Changing an antibody Fv against acyl carrier protein

The target is acyl carrier protein from Gammaproteobacteria.

Target sequence: MNSYEQSYQQTLQQLKEKLIELFELEEAELVADARLYQDLDIDSIDTVDLMVELKKHIGKDLSPKLFKDARTIDDVVKIIVEI

Starting Fv, numbered sequentially along each chain: VH: QVQLVQSGAEVKKPGSSVKVSCKASGGSISRFVVGWVRQAPGQGLEWVGSVDAKLDVTNYARKFQGRVTITADKSSNIAYMELTSLRFEDTAVYYCARAVVRRTDEPGGYRITAIVVWGQGTTVTVSS VL: QSALTQPPSASGSPGQSVTISCTGTYNDVGDFTYVSWYQQHAGKVPKLMIFEVSNRPSGVPDRFSGSKSGNTASLTVSGLQAEDEADYYCSSALKNKNSLVFGGGTKLTVL

Every structure and outcome here is computed, and none has been confirmed by experiment.

The first mutant is light N55H + light N96D. Light N55, in CDR-L2, only grazes target V31, and light N96, in CDR-L3, has no consistent contact. Predicted binding grows stronger, so this becomes the current lead. Light H55 rests against target V31, and light F51 and E52 now do too. The larger, flat ring probably helps enclose the valine's methyl groups, although the two changes are not tested separately.

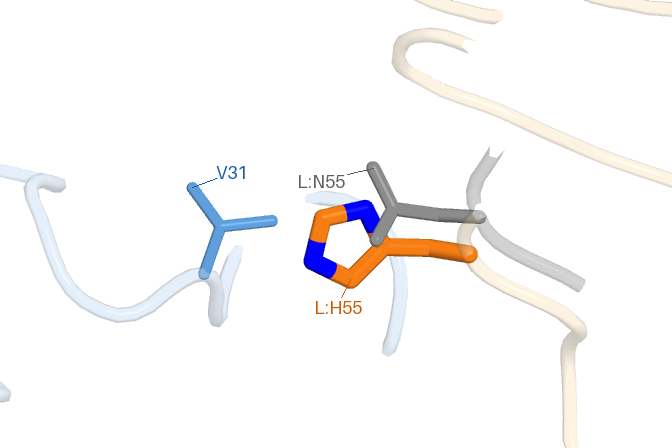
Light N55H beside target V31, with the old side chain in gray, the new one in orange and target residues in blue. Throughout, dashed lines are the polar contacts of just the one model drawn; the text follows the consensus of the predictions, so the two can differ.

Next is heavy R103L + heavy V116K, both in CDR-H3. Heavy R103 hydrogen bonds through its backbone to target R35 and D39 and lies against Q38, while heavy V116 touches target E26. Given these changes, the antibody is expected to bind far worse, so the current lead stays. The mutant cannot be placed reliably on the target, which leaves no contacts to show which change is responsible.

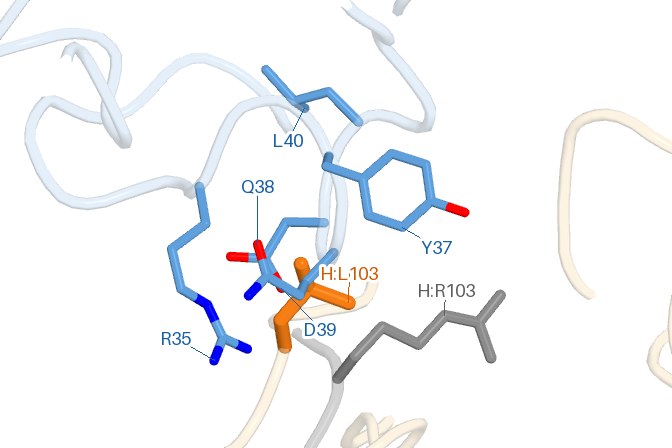
Heavy R103L laid onto the earlier design's pose, with target R35, Y37, Q38, D39 and L40.

Heavy A114I + light R56N alters two residues at the rim. Heavy A114 in CDR-H3 brushes target A28, and light R56 in CDR-L2 brushes target E27. Modeling suggests a large loss of affinity, and the pair is dropped. The binding geometry is uncertain. Isoleucine may be too bulky here, or the arginine's charge may matter near the glutamate, but both are guesses.

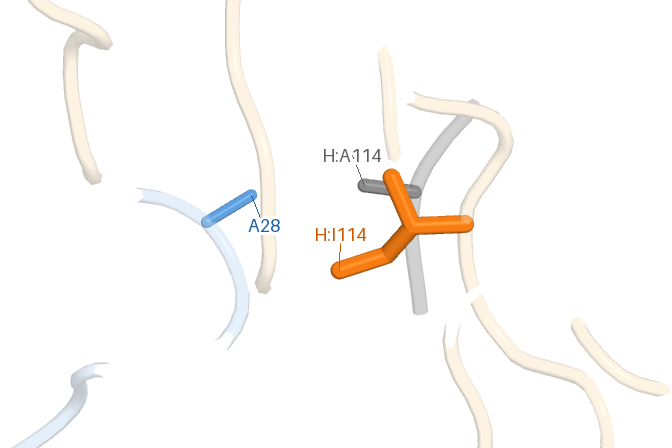
Heavy A114I beside target A28.

Light P57L replaces a CDR-L2 proline that just reaches target E27. The result is a predicted affinity gain, and the mutant becomes the current lead. Light L57 now sits against target E27. Glutamate has two methylene groups beneath its charged tip, and leucine probably reaches far enough to cover some of that nonpolar surface.

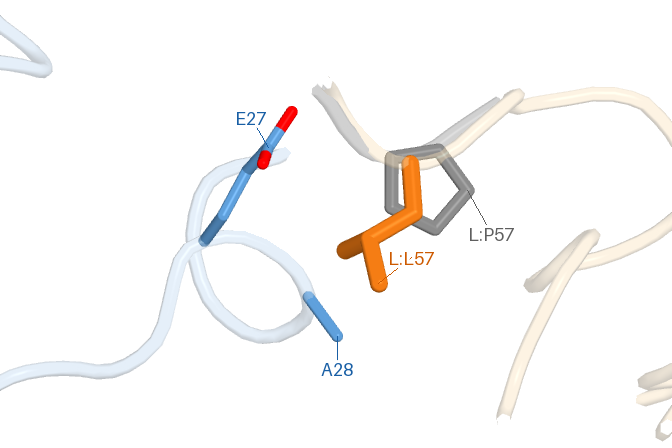
Light P57L with target E27 and A28.

Heavy F32Y + heavy G108D + light G30E changes CDR-H1, CDR-H3 and CDR-L1, at positions with no lasting target contact. The modeled interaction benefits, and all three changes are carried forward. Heavy Y32 nestles against target E26 and E29, hydrogen bonding to E29 and to the backbone of E24 and E26. Around it, heavy R98 gives up its bonds to target E24 and E29, while heavy R31 takes over the E29 salt bridge and moves a hydrogen bond from the backbone of target F23 to that of L40. Heavy V100 also gains contact with target E26. The added hydroxyl, well suited to this oxygen-rich patch, is the likeliest cause, but the other two changes cannot be excluded even though they still make no regular contact.

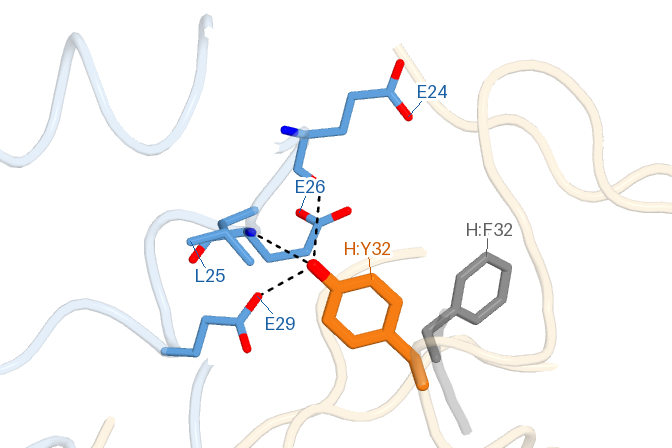
Heavy F32Y with target E24, L25, E26 and E29.

In heavy D105G + light H55S + light R56P, the outgoing histidine rests on target V31, while heavy D105 and light R56 only skim target R35 and E27, respectively. These changes sharply decrease predicted affinity and are discarded. Heavy G105 and light S55 lose touch with the target, and light P56 remains marginal. Heavy Y32 loses its hold on target E26 and its hydrogen bond to E29, although heavy R98 regains its salt bridge to target E29 and heavy R102 settles against target D33. Serine is probably too short to cover the valine, and proline may also distort CDR-L2.

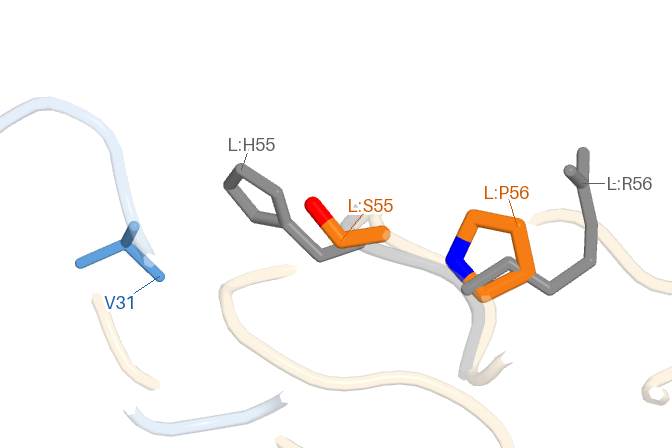
Light H55S + light R56P with target V31.

Heavy D52F + light L94G involves CDR-H2 and CDR-L3 residues that do not regularly meet the target. For this mutant the computed binding strength grows, and it becomes the current lead. Neither new residue engages the target, so the contacts do not explain the gain.

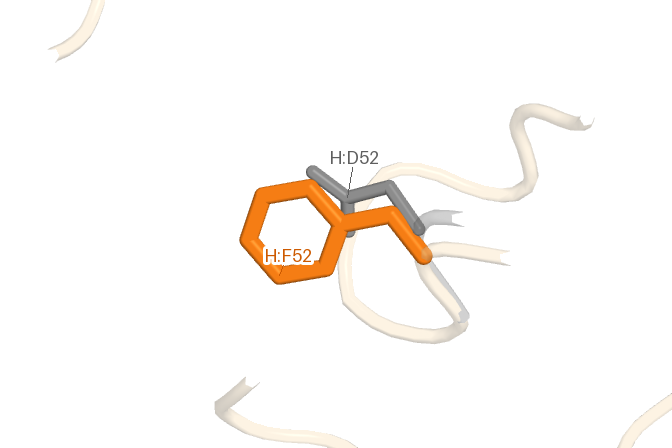
Heavy D52F, with no target residue near enough to be drawn.

Then comes heavy Y32K + heavy K54R + light L57N. Heavy Y32 holds target E24, E26 and E29, heavy K54 in CDR-H2 forms a salt bridge with target D41, and light L57 covers target E27. With these changes the antibody is predicted to bind worse, so they are not kept. Heavy K32 offers only a salt bridge to target E29. Heavy R54 keeps the bridge to target D41 and adds packing, and heavy R102 gains a bridge to target D39. Light N57 lets go of target E27, and neighboring light S58 loses its hydrogen bonds there. The extra ion pairs apparently cannot replace the lost packing and hydrogen bonds.

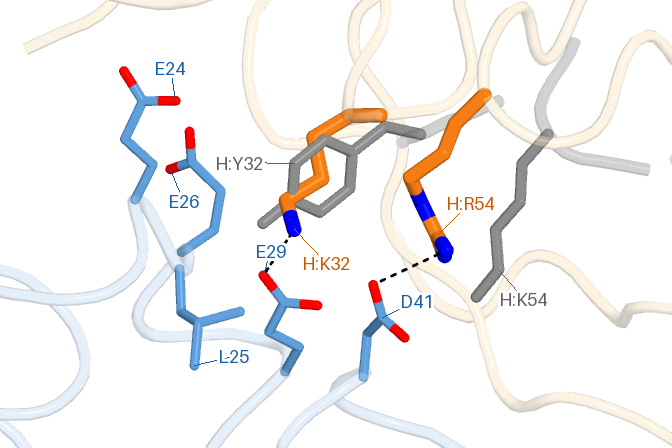
Heavy Y32K + heavy K54R with target E24, L25, E26, E29 and D41.

Heavy Y32E + light E52Y replaces the same tyrosine, along with a CDR-L2 glutamate that touches target V31 and lies near the like charge of target D33. The predicted interaction suffers, and the current lead stands. Light Y52 keeps the valine contact without the charge conflict, but heavy E32 loses the tyrosine's network and puts a negative charge beside target E29. That probably outweighs any relief on the light chain.

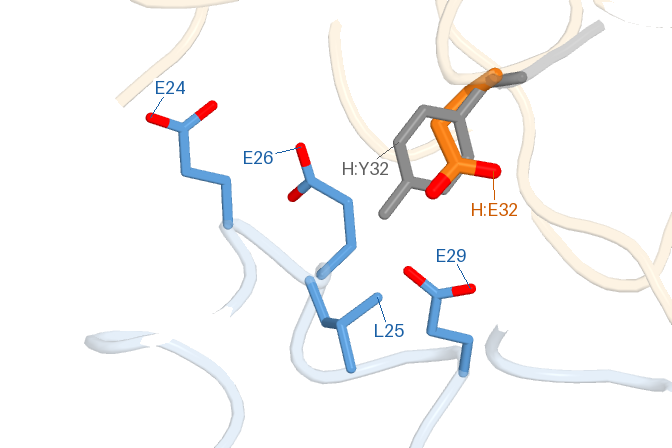
Heavy Y32E with target E24, L25, E26 and E29.

Heavy R103L is now tried alone, at the position that meets target R35, Q38 and D39. This change greatly decreases predicted affinity and is dropped. Heavy L103 retains only the backbone hydrogen bond to target R35, and heavy Y32 loses its bonds to the backbone of target E24 and E26. A long, positive side chain may help seat CDR-H3 on this acidic surface, with effects across the interface. The leucine alone could account for the earlier loss alongside heavy V116K.

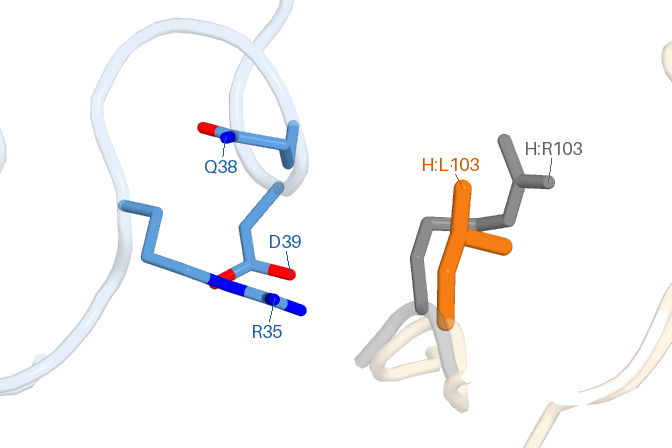
Heavy R103L with target R35, Q38 and D39.

Heavy V100F changes a CDR-H3 valine tucked against target E26, A28 and E29. Predicted binding strength shrinks drastically, so the valine stays. No dependable bound arrangement emerges, plausibly because a phenyl ring does not fit the space that valine fills.

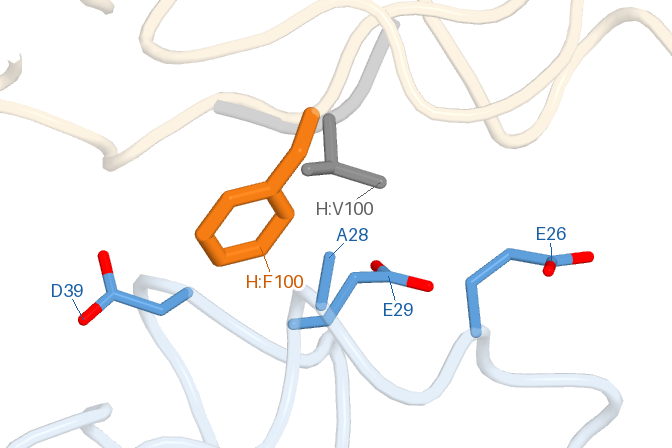
Heavy V100F with target E26, A28, E29 and D39.

Heavy Y32F + heavy R103K + light V53F revisits the tyrosine on target E24, E26 and E29 and the arginine on target R35, Q38 and D39. Light V53 has no stable contact. This mutant is expected to bind worse and is set aside. Heavy K103 preserves the arginine's contacts and light F53 stays out of the interface, but heavy F32 disengages, with heavy R98 again pairing with target E29. The missing hydroxyl is the simplest explanation, though it is not isolated here.

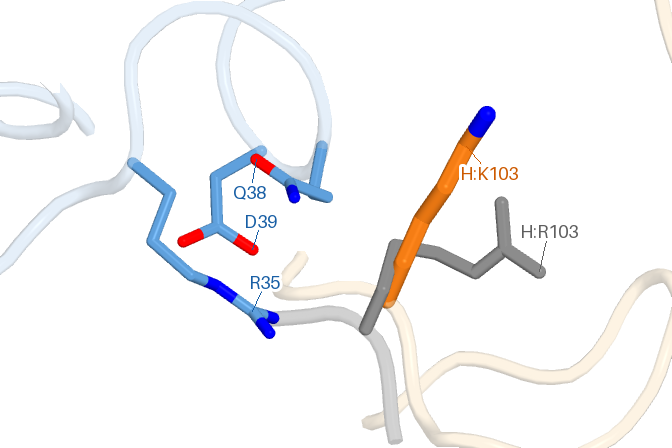
Heavy R103K with target R35, Q38 and D39.

The next mutant is heavy R31K + heavy V100I + light F51Y. In the current lead, heavy R31 only brushes target L25 and L40, heavy V100 sits on target E26, A28 and E29, and the framework residue light F51 covers target A28 and V31. Modeling suggests that affinity stays about the same, and the current lead is retained. Heavy I100 and light Y51 reproduce the old packing. Heavy K31 hydrogen bonds to the backbone of target F23 and E24, while heavy Y32 loses its own bond to target E24, so gains and losses may cancel.

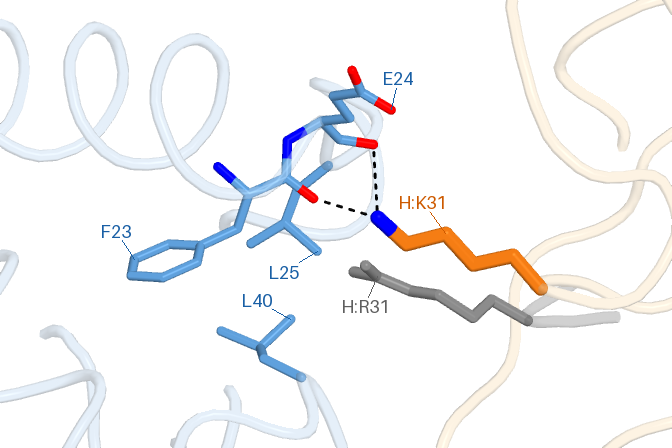
Heavy R31K with target F23, E24, L25 and L40.

Light F51I + light L57F swaps the ring over target A28 and V31 for a branched side chain, and the leucine on target E27 for a ring. The prediction is a large affinity loss, and neither change is kept. Light I51 reaches target A28 but not V31, and light F57 lies on target A28 instead of E27. Both positions remain hydrophobic, which suggests that shape matters here as well.

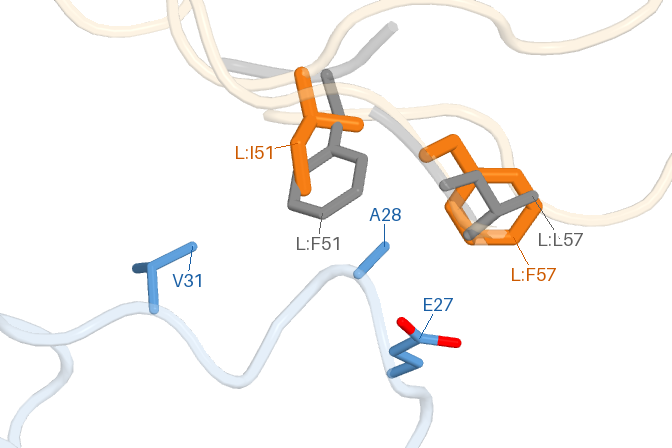
Light F51I + light L57F with target E27, A28 and V31.

Heavy R102N + light L57K replaces a CDR-H3 arginine that pairs with target D33 and leans on D39, plus the leucine on target E27. The modeled interaction suffers badly, and the mutant is rejected. Its position on the target is too uncertain for contacts to be read. Removing both a salt bridge and a packing contact is a plausible cause.

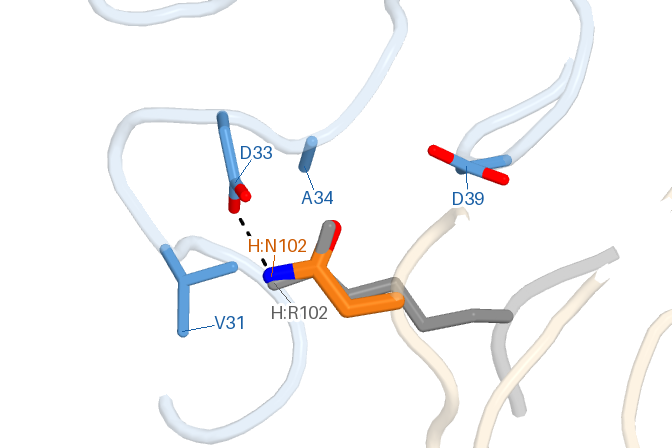
Heavy R102N with target V31, D33, A34 and D39.

In heavy R103D + light S58R, the outgoing arginine meets target R35, Q38 and D39, and the serine hydrogen bonds to target E27 through both backbone and side chain. The changes lower predicted affinity steeply and are not adopted. Heavy D103 keeps the arginine's contacts, while light R58 keeps only the backbone bond. Losing the serine hydroxyl probably costs something, and aspartate may be repelled by the acidic surface. A preference for positive charge at heavy 103 would also fit the large loss with leucine and the milder loss in the mutant containing lysine.

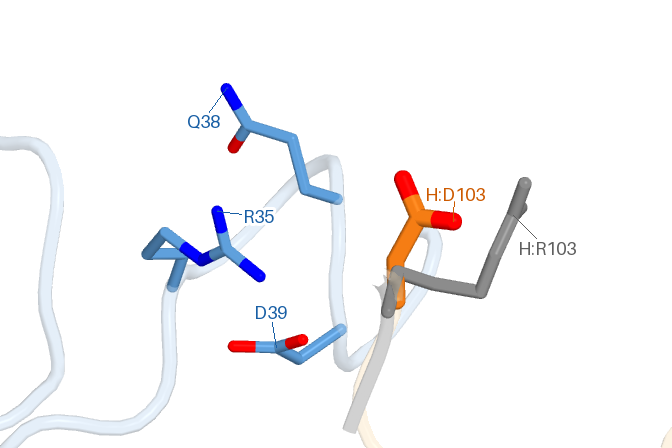
Heavy R103D with target R35, Q38 and D39.

Heavy R98T changes a CDR-H3 arginine that lies along target E26 and forms a salt bridge with it. Predicted binding weakens, so the arginine stays. Heavy T98 makes no lasting contact, and heavy Y32 loses its grip on target E29 and its bond to the backbone of E26. The arginine probably both offsets the glutamate's charge and helps keep the tyrosine aligned with the target.

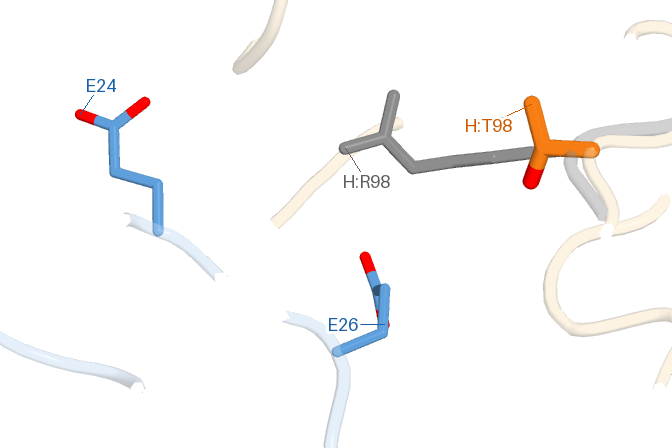
Heavy R98T with target E24 and E26.

The best design overall is the one reached with heavy D52F + light L94G. In full, it carries heavy F32Y + D52F + G108D and light G30E + N55H + P57L + L94G + N96D. It is predicted to bind far better than the starting Fv, with a confidently modeled interface.

Final design: VH: QVQLVQSGAEVKKPGSSVKVSCKASGGSISRYVVGWVRQAPGQGLEWVGSVFAKLDVTNYARKFQGRVTITADKSSNIAYMELTSLRFEDTAVYYCARAVVRRTDEPDGYRITAIVVWGQGTTVTVSS VL: QSALTQPPSASGSPGQSVTISCTGTYNDVEDFTYVSWYQQHAGKVPKLMIFEVSHRLSGVPDRFSGSKSGNTASLTVSGLQAEDEADYYCSSAGKDKNSLVFGGGTKLTVL

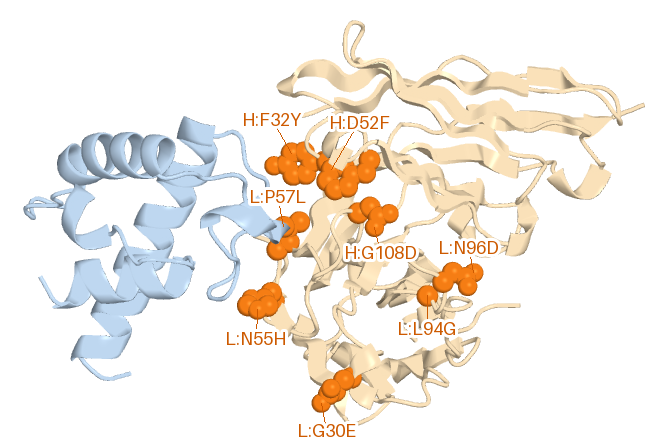
The final complex, with the target in pale blue, the antibody in pale orange and side chains that differ from the start as orange spheres.

The predictions favor a binder that meets the acidic stretch from target E24 to D41 with well-placed positive charges: heavy R98 on target E26, heavy R102 on target D33 and heavy K54 on target D41. They also favor arginine at heavy 103, even though its hydrogen bonds come from the backbone. Elsewhere they favor hydroxyls, with tyrosine at heavy 32 tying together target E24, E26 and E29, and serine at light 58 holding target E27.

For packing, they favor a compact branched residue at heavy 100 (valine, with isoleucine apparently tolerated), an aromatic ring at light 51 over target A28 and V31, histidine at light 55 on target V31, and leucine at light 57 on target E27. Heavy V116 and light E52 complete the contact surface. The clearest things to avoid are phenylalanine at heavy 100, leucine at heavy 103 and threonine at heavy 98, each tested alone. The combined mutants also argue against replacing heavy Y32 or R102, putting acidic residues at heavy 32 or 103, and reshaping the light-chain side chains that cover target E27 and V31.